The target is an exonuclease domain-containing protein from Bacillales, or possibly one domain of it: MNYIIFDLEATCWENDRTKQNEIIEIGAVKLNENLAVIGEFQTFIKPKLNPILSDFCKKLTSISQKEVDQAPSFGEAISHFQNWIGSEYHLCSWGFYDKKQLKIKYSSKYLIG

The starting design is a minibinder of 66 residues: MKKFSLSKIEYAIILFPVLYRAFRKGKKLSEIFEAALEIASEFPDSASPEEVYEKGRKVAEEIEKQ

Structure prediction before any mutation:
């Protein structure tokens, strides 16, 4: 049983809650049962609904417009990620700052898409 | 086998996004996570997630100034 530690970046705006956040980067490492790093995965993702990144987003994430413009679609990126993850895993990530517990031990589909 | 407890792994998960942004193109993801583990190992098991995050943010600021 491997552990997949991942982080997502999404489009964001400082003062506009009307826009839909879209995932624009996946970064992940794979740990074996002994908690040793055995793999890594990274992809940018081209946003569909709001393809031009805000200045706020670029400053916060350090992701450039060129990187997302040249990136695969969400569907392609998720397919690549799922293939890399494999079959027996726990997905693990840190949520927003007010989350106090990490819990990704058994439900992979809660955190993808 | 194991140098790190589960609490240290949990702390490293908190640190990973912050260090990832700071190192971005200068290090492999595996190296970034291992750096997160080293920093995580310095916290007592009673450290709050917020304390760990704040330390990570300060480390990231130092890296970005380089």
């Amino acid at each position: 049983m491997n552990y997949i530690i991942f982080d997502l970046e999404a489009t964001c705006w400082e003062n506009d809650r009307t826009k839909q956040n879209e995932i624009i980067e996946i970064g992940a490492v794979k740990l074996n049962e002994n908690l040793a790093v055995i793999g890594e995965f990274q992809t940018f993702i081209k946003p569909k609904l709001n393809p031009i990144l805000s200045d706020f987003c670029k400053k916060l994430t350090s992701i450039s417009q060129k990187e997302v413009d040249q990136a695969p679609s969400f569907g392609e990126a998720i397919s690549h990620f799922q293939n890399w993850i494999g079959s027996e895993y726990h997905l693990c990530s840190w949520g927003f700052y007010d989350k106090k517990q990490l819990k990704i031990k058994y439900s992979s589909k809660y955190l993808i898409g | 086998m194991k140098k790190f407890s589960l609490s240290k792994i949990e702390y490293a998960i908190i640190l990973f996004p912050v260090l990832y942004r700071a190192f971005r193109k200068g290090k492999k993801l595996s190296e970034i996570f291992e750096a997160a583990l080293e920093i995580a190992s310095e916290f007592p098991d009673s450290a709050s997630p917020e304390e760990v995050y704040e330390k990570g943010r300060k480390v990231a600021e130092e890296i970005e100034k380089q």

The site lies across the target's strands and neighbouring loops. It offers a nonpolar patch around I5, G27, V29 and L31, flanked by L35 and W94, and several acidic side chains, including D7, E9, E25 and E40. The binder covers it mainly with helices 1 and 2. All structures and outcomes below are computed by structure prediction, and no binding has been measured. Each trial alters the best design so far, called the template.

Trial 1 is K25P/L29F. In the binder, loop residue K25 forms a salt bridge with target E67, and L29 in helix 2 rests on target G27, E40 and Q42. The mutant is predicted to bind less well, and no reliable pose emerges. Proline may distort the loop, or phenylalanine may be too bulky against the strands, but the two effects cannot be separated.

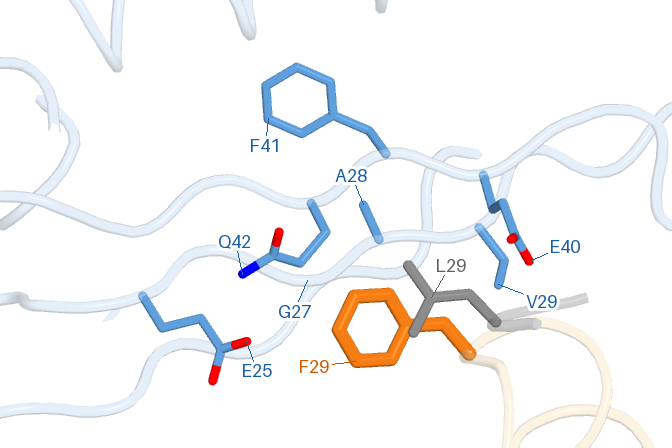
L29F near target G27, E40 and Q42, with the old side chain in gray, the new one in orange and target residues in blue. These views use one predicted model apiece and draw its polar contacts as dashes; the discussion ignores those that don't recur across predictions.

Trial 2, I14R, replaces a helix 1 isoleucine that lies against target W94. Against the template, the variant loses on predicted affinity. Arginine still touches W94, but binder P49 no longer does, and the K25 salt bridge disappears. A compact nonpolar group probably suits this indole ring better than a long, charged one.

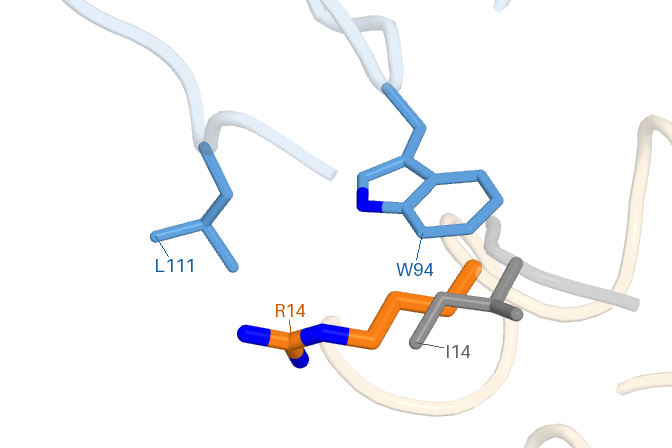
I14R with target W94 and L111.

Trial 3, E34K, reverses the charge of a helix 2 residue that only grazes target V37. Modelling suggests essentially unchanged binding. Lysine makes the same marginal contact, so charge seems to matter little here. The bridge from binder K25 to target E67 is again lost, this time without evident cost.

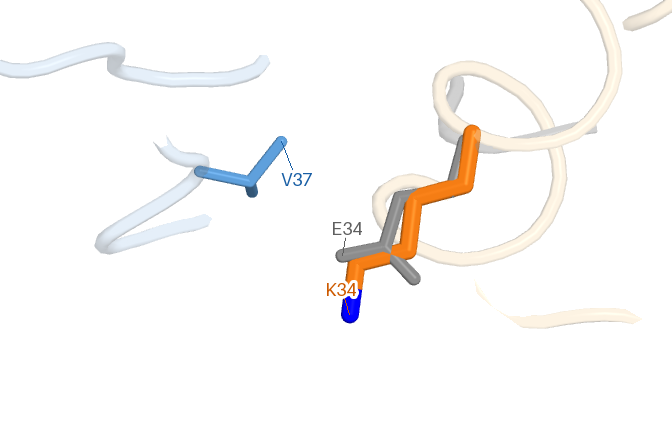
E34K beside target V37.

Trial 4 is I9E/R24N, both in helix 1. Binder I9 contacts target L35, while R24 forms a salt bridge with target E25, hydrogen-bonds to the backbone of T61 and leans on S62. The variant shows much poorer predicted binding, and the model cannot place it with confidence. Glutamate brings a charge to a nonpolar contact, and asparagine lacks the reach and charge of arginine. Either or both could be responsible.

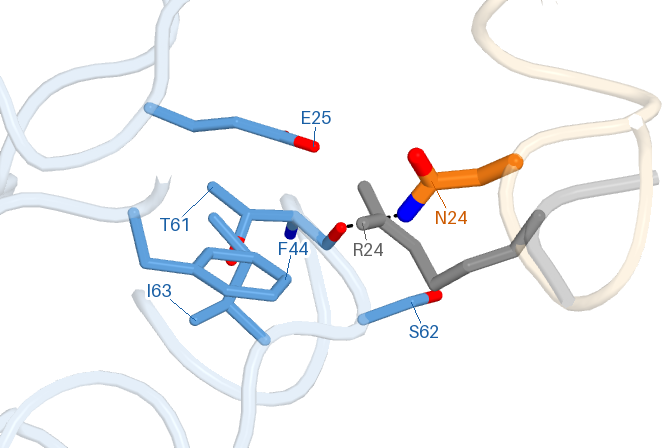
R24N with target E25, T61, S62 and I63.

Trial 5, E10F, changes a helix 1 glutamate that has no consistent contact with the target. Carrying E10F, the binder is predicted to interact more weakly than the template. The ring only brushes target W94 and I112, so it adds nonpolar surface with little to bury it against. The K25 bridge is absent too, but trial 3 tolerated that, and the contacts do not fully explain the decline.

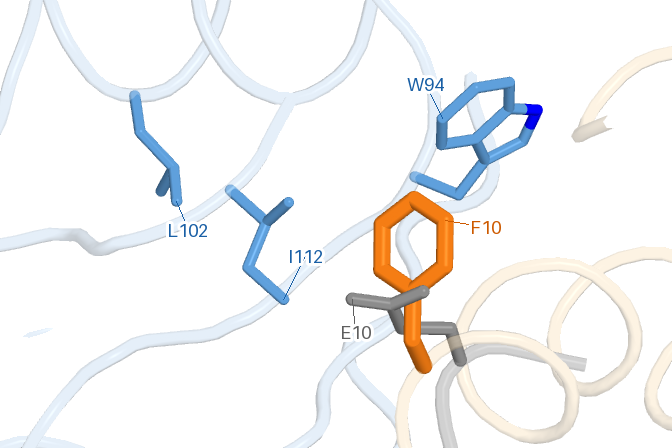
E10F near target W94, L102 and I112.

Trial 6, K25Y, replaces the loop lysine that pairs with target E67. The mutant is predicted to preserve binding. Tyrosine hydrogen-bonds to the backbone of target S62 instead, supporting the view that the salt bridge is dispensable. A tie does not displace the template, which is still the starting design.

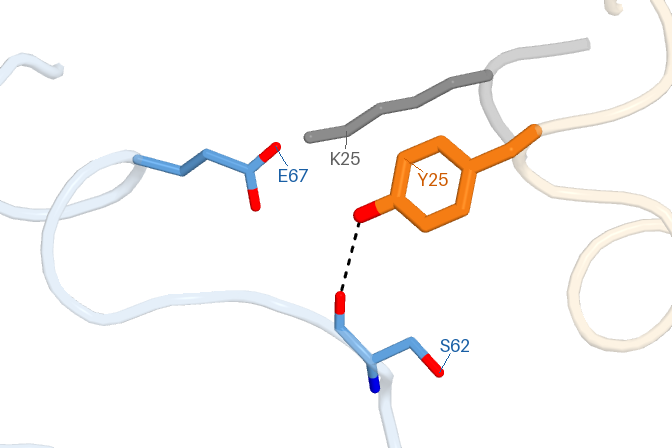
K25Y with target S62 and E67.

Trial 7, F33M, alters the helix 2 residue that sits on target I5, V29 and L31. Against the template, the variant wins on predicted affinity. Methionine keeps those partners and adds V37. Elsewhere, binder I9 reaches target Y3, F16 reaches G27, and R21 gains a salt bridge with D7, although Y20 no longer packs against E25. A flexible chain probably fits this uneven patch better than a rigid ring, letting helix 1 settle as well. F33M is carried forward.

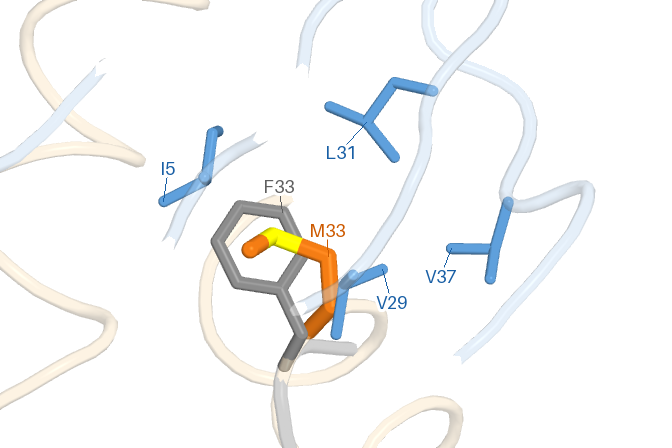
F33M with target I5, V29, L31 and V37.

Trial 8, F16M, makes the same substitution in helix 1, where the ring covers target I5, F6, D7, G27 and V29. Modelling suggests much poorer binding. The pose shifts, methionine lies against target W94 instead, and binder I13, I14 and P17 each lose a contact. Glycine has no side chain, so target G27 may leave a flat floor that needs a broad ring to cover it. A substitution that suits one nonpolar position need not suit the next.

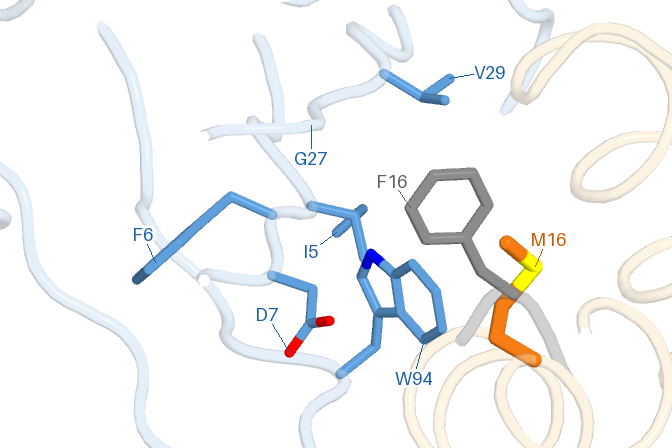
F16M with target I5, D7, G27, V29 and W94.

Trial 9 is R21N/S30R. Binder R21 in helix 1 forms salt bridges with target D7 and E9, and S30 in helix 2 hydrogen-bonds to target E40 through both backbone and side chain. The variant shows about the same predicted binding. Asparagine scarcely reaches the two acids, while R30 keeps the backbone bond and lies along target V37 and E40. The R21 bridges may be worth little, or the new packing may offset their loss.

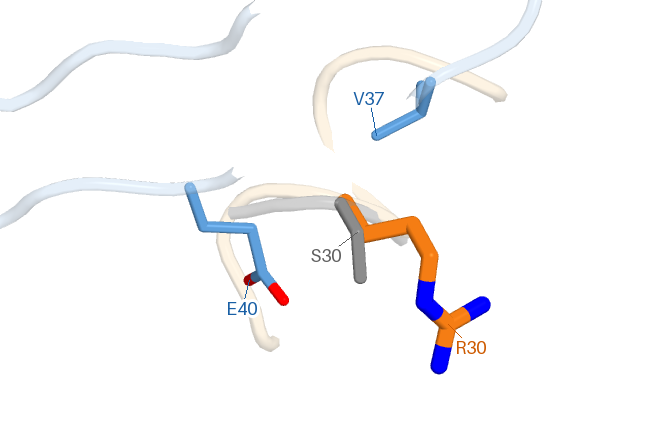
S30R with target V37 and E40.

Trial 10, L37Q, changes a helix 2 leucine in contact with target L35. Carrying L37Q, the binder is predicted to form a much weaker interaction than the template. Glutamine finds no steady partner. Binder Y20, K25 and E34 lose contacts, while L29 and S30 gain some. In this template, the polar amide apparently gives up a nonpolar contact without supplying a replacement.

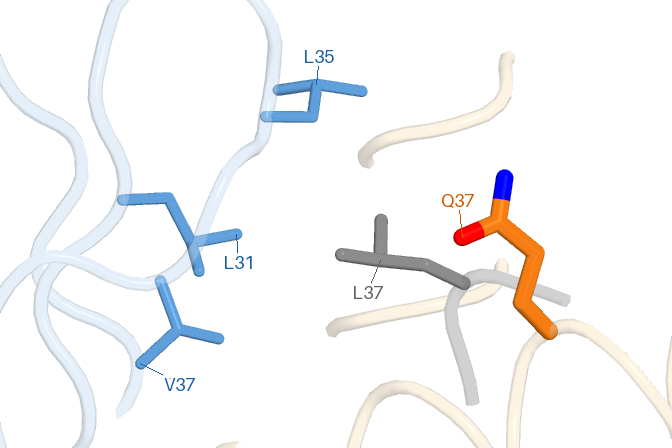
L37Q near target L31, L35 and V37.

Trial 11, Y20H, replaces a helix 1 tyrosine that lies on target D7 and G27 and hydrogen-bonds to E25. The mutant is predicted to have enhanced binding. Histidine hydrogen-bonds to D7, which loses its salt bridge with binder R21, and binder I9 gains contact with target I5. The shorter ring may be better placed to satisfy the aspartate at the edge of the nonpolar patch. Y20H joins F33M in the template.

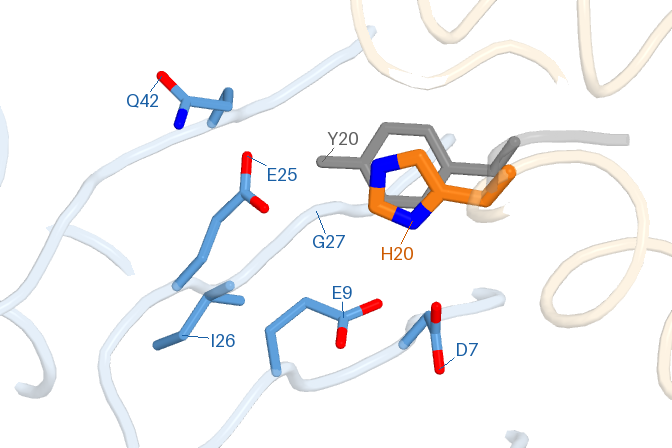
Y20H with target D7, E9, E25 and G27.

Trial 12, F16K, changes the helix 1 ring that spans target I5, F6, D7, G27 and V29. Against the template, the variant loses heavily on predicted affinity, and no dependable pose is found. Although target D7 could in principle pair with lysine, the surroundings are largely nonpolar. Like methionine, lysine is narrow and flexible, so both results point to a need for the ring's shape.

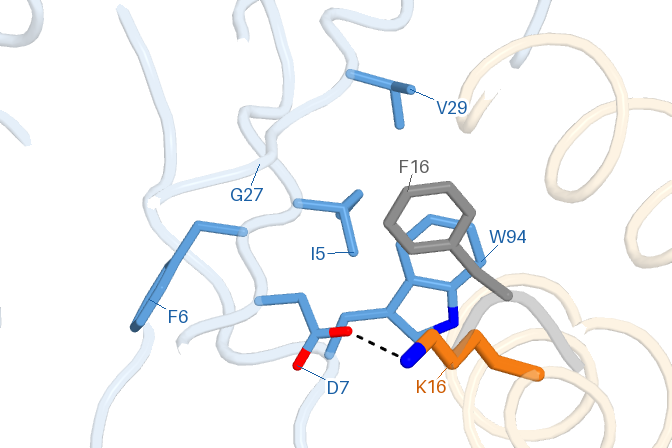
F16K with target I5, F6, D7, G27 and V29.

Trial 13 is I13T/G26T. Binder I13 in helix 1 touches target I5, C92, S93 and W94, whereas loop residue G26 has no regular partner. Modelling suggests better binding. T13 retains only C92 and S93, and T26 stays clear of the target. Binder R24 gains target I63, while I9 loses I5 and M33 loses L31. The contacts do not readily explain the gain. A smaller residue at 13 might ease crowding, or threonine might stiffen the loop, but neither change is tested alone. Both enter the template.

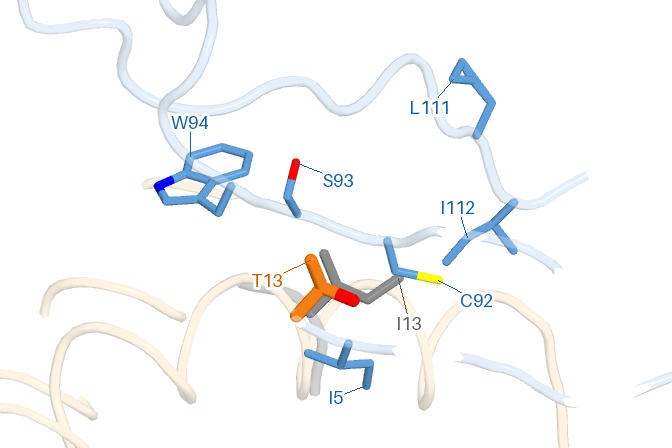
I13T with target I5, C92, S93 and W94.

Trial 14 applies L37Q to this newer template, in which the leucine rests on target L31. The variant shows essentially unchanged predicted binding. Glutamine now hydrogen-bonds to the backbone of target L35, and binder R24 adds packing against target E25. The contrast with trial 10 suggests that an amide is tolerated here when it finds a partner, and that this depends on the rest of the binder. Leucine is retained.

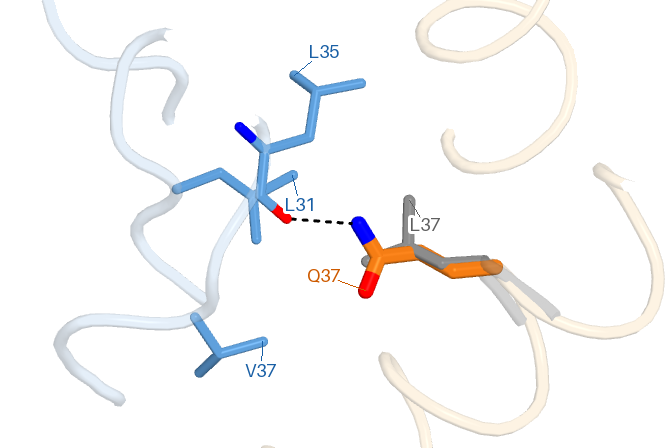
L37Q with target L31, L35 and V37.

Trial 15, F4K, alters a loop residue near the binder's N-terminus that touches target N34 and L35. Carrying F4K, the binder is predicted to roughly match the template. Lysine makes no lasting contact, so the ring's peripheral packing probably contributes little, unlike that of binder F16.

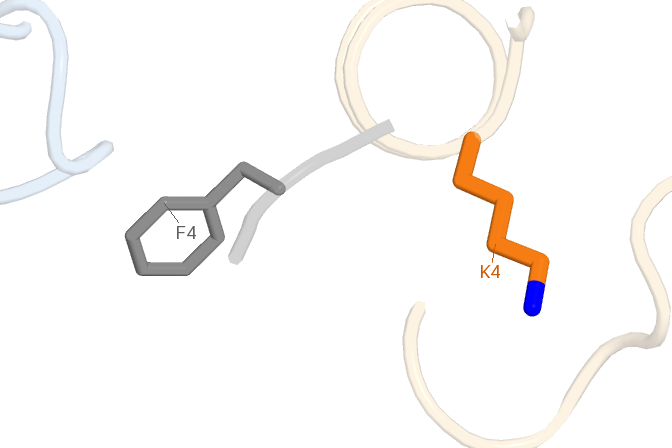
F4K, with the old binder laid onto the new pose and no target residue close enough to be drawn.

Trial 16, R21K, changes the helix 1 arginine that bridges to target E9 and touches L60. The mutant is predicted to keep about the same binding. Lysine hydrogen-bonds to the backbone of L60 instead, and binder R24 loses contact with target I63. As in trial 9, the bridge to E9 appears replaceable.

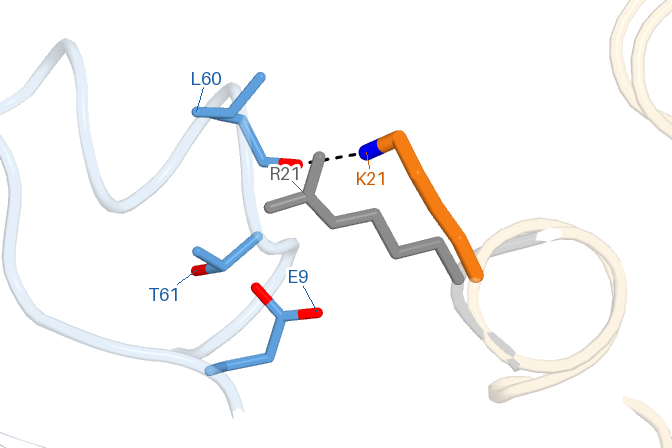
R21K with target E9, L60 and T61.

Trial 17, P17A, replaces a helix 1 proline that sits against target D7. Against the template, the variant ties on predicted affinity. Alanine touches target W94, as does binder Y53, while R24 gains packing on target E25 and M33 regains L31. Alanine generally suits a helix better than proline, but neither that nor the added contacts brings a clear advantage, and the template stands.

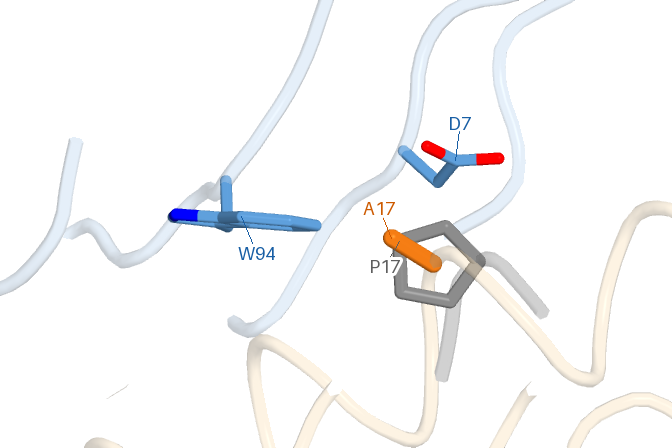
P17A with target D7 and W94.

The best design comes from trial 13 and carries I13T/Y20H/G26T/F33M. It has a confidently modelled interface and is predicted to bind far better than the starting design. Its sequence is: MKKFSLSKIEYATILFPVLHRAFRKTKKLSEIMEAALEIASEFPDSASPEEVYEKGRKVAEEIEKQ

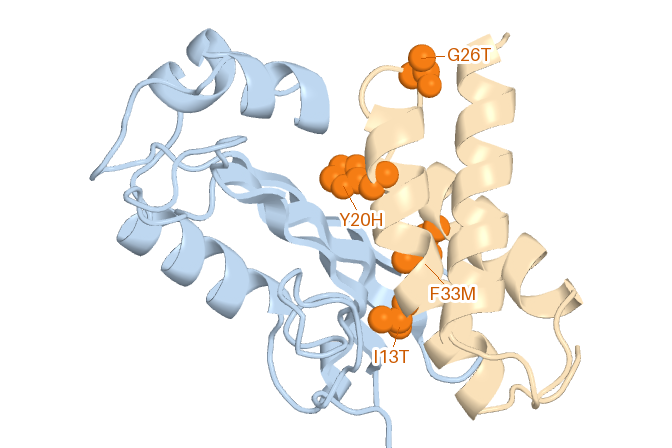
The final complex, with the target in pale blue, the binder in pale orange and side chains that differ from the start as orange spheres.

For this target, the predictions favor a nonpolar core with well-placed polar groups at its edge. The core calls for a broad ring at binder position 16, over target I5, G27 and V29, and a flexible methionine at 33. Isoleucine at 14 suits target W94, and leucine at 37 is the safer choice near target L31 and L35. At the edge, histidine at 20 is favored as a hydrogen-bond partner for target D7. Threonines at 13 and 26 are supported only as a pair. Binder I9, R24 and L29 are prudent to keep, though the evidence comes from double changes.

Binder positions 4, 17, 21, 25 and 34 appear more permissive, and the salt bridges to target E9 and E67 seem optional. The predictions argue against narrow side chains at 16, arginine at 14, a poorly buried ring at 10, and a polar group at 37 that has no partner.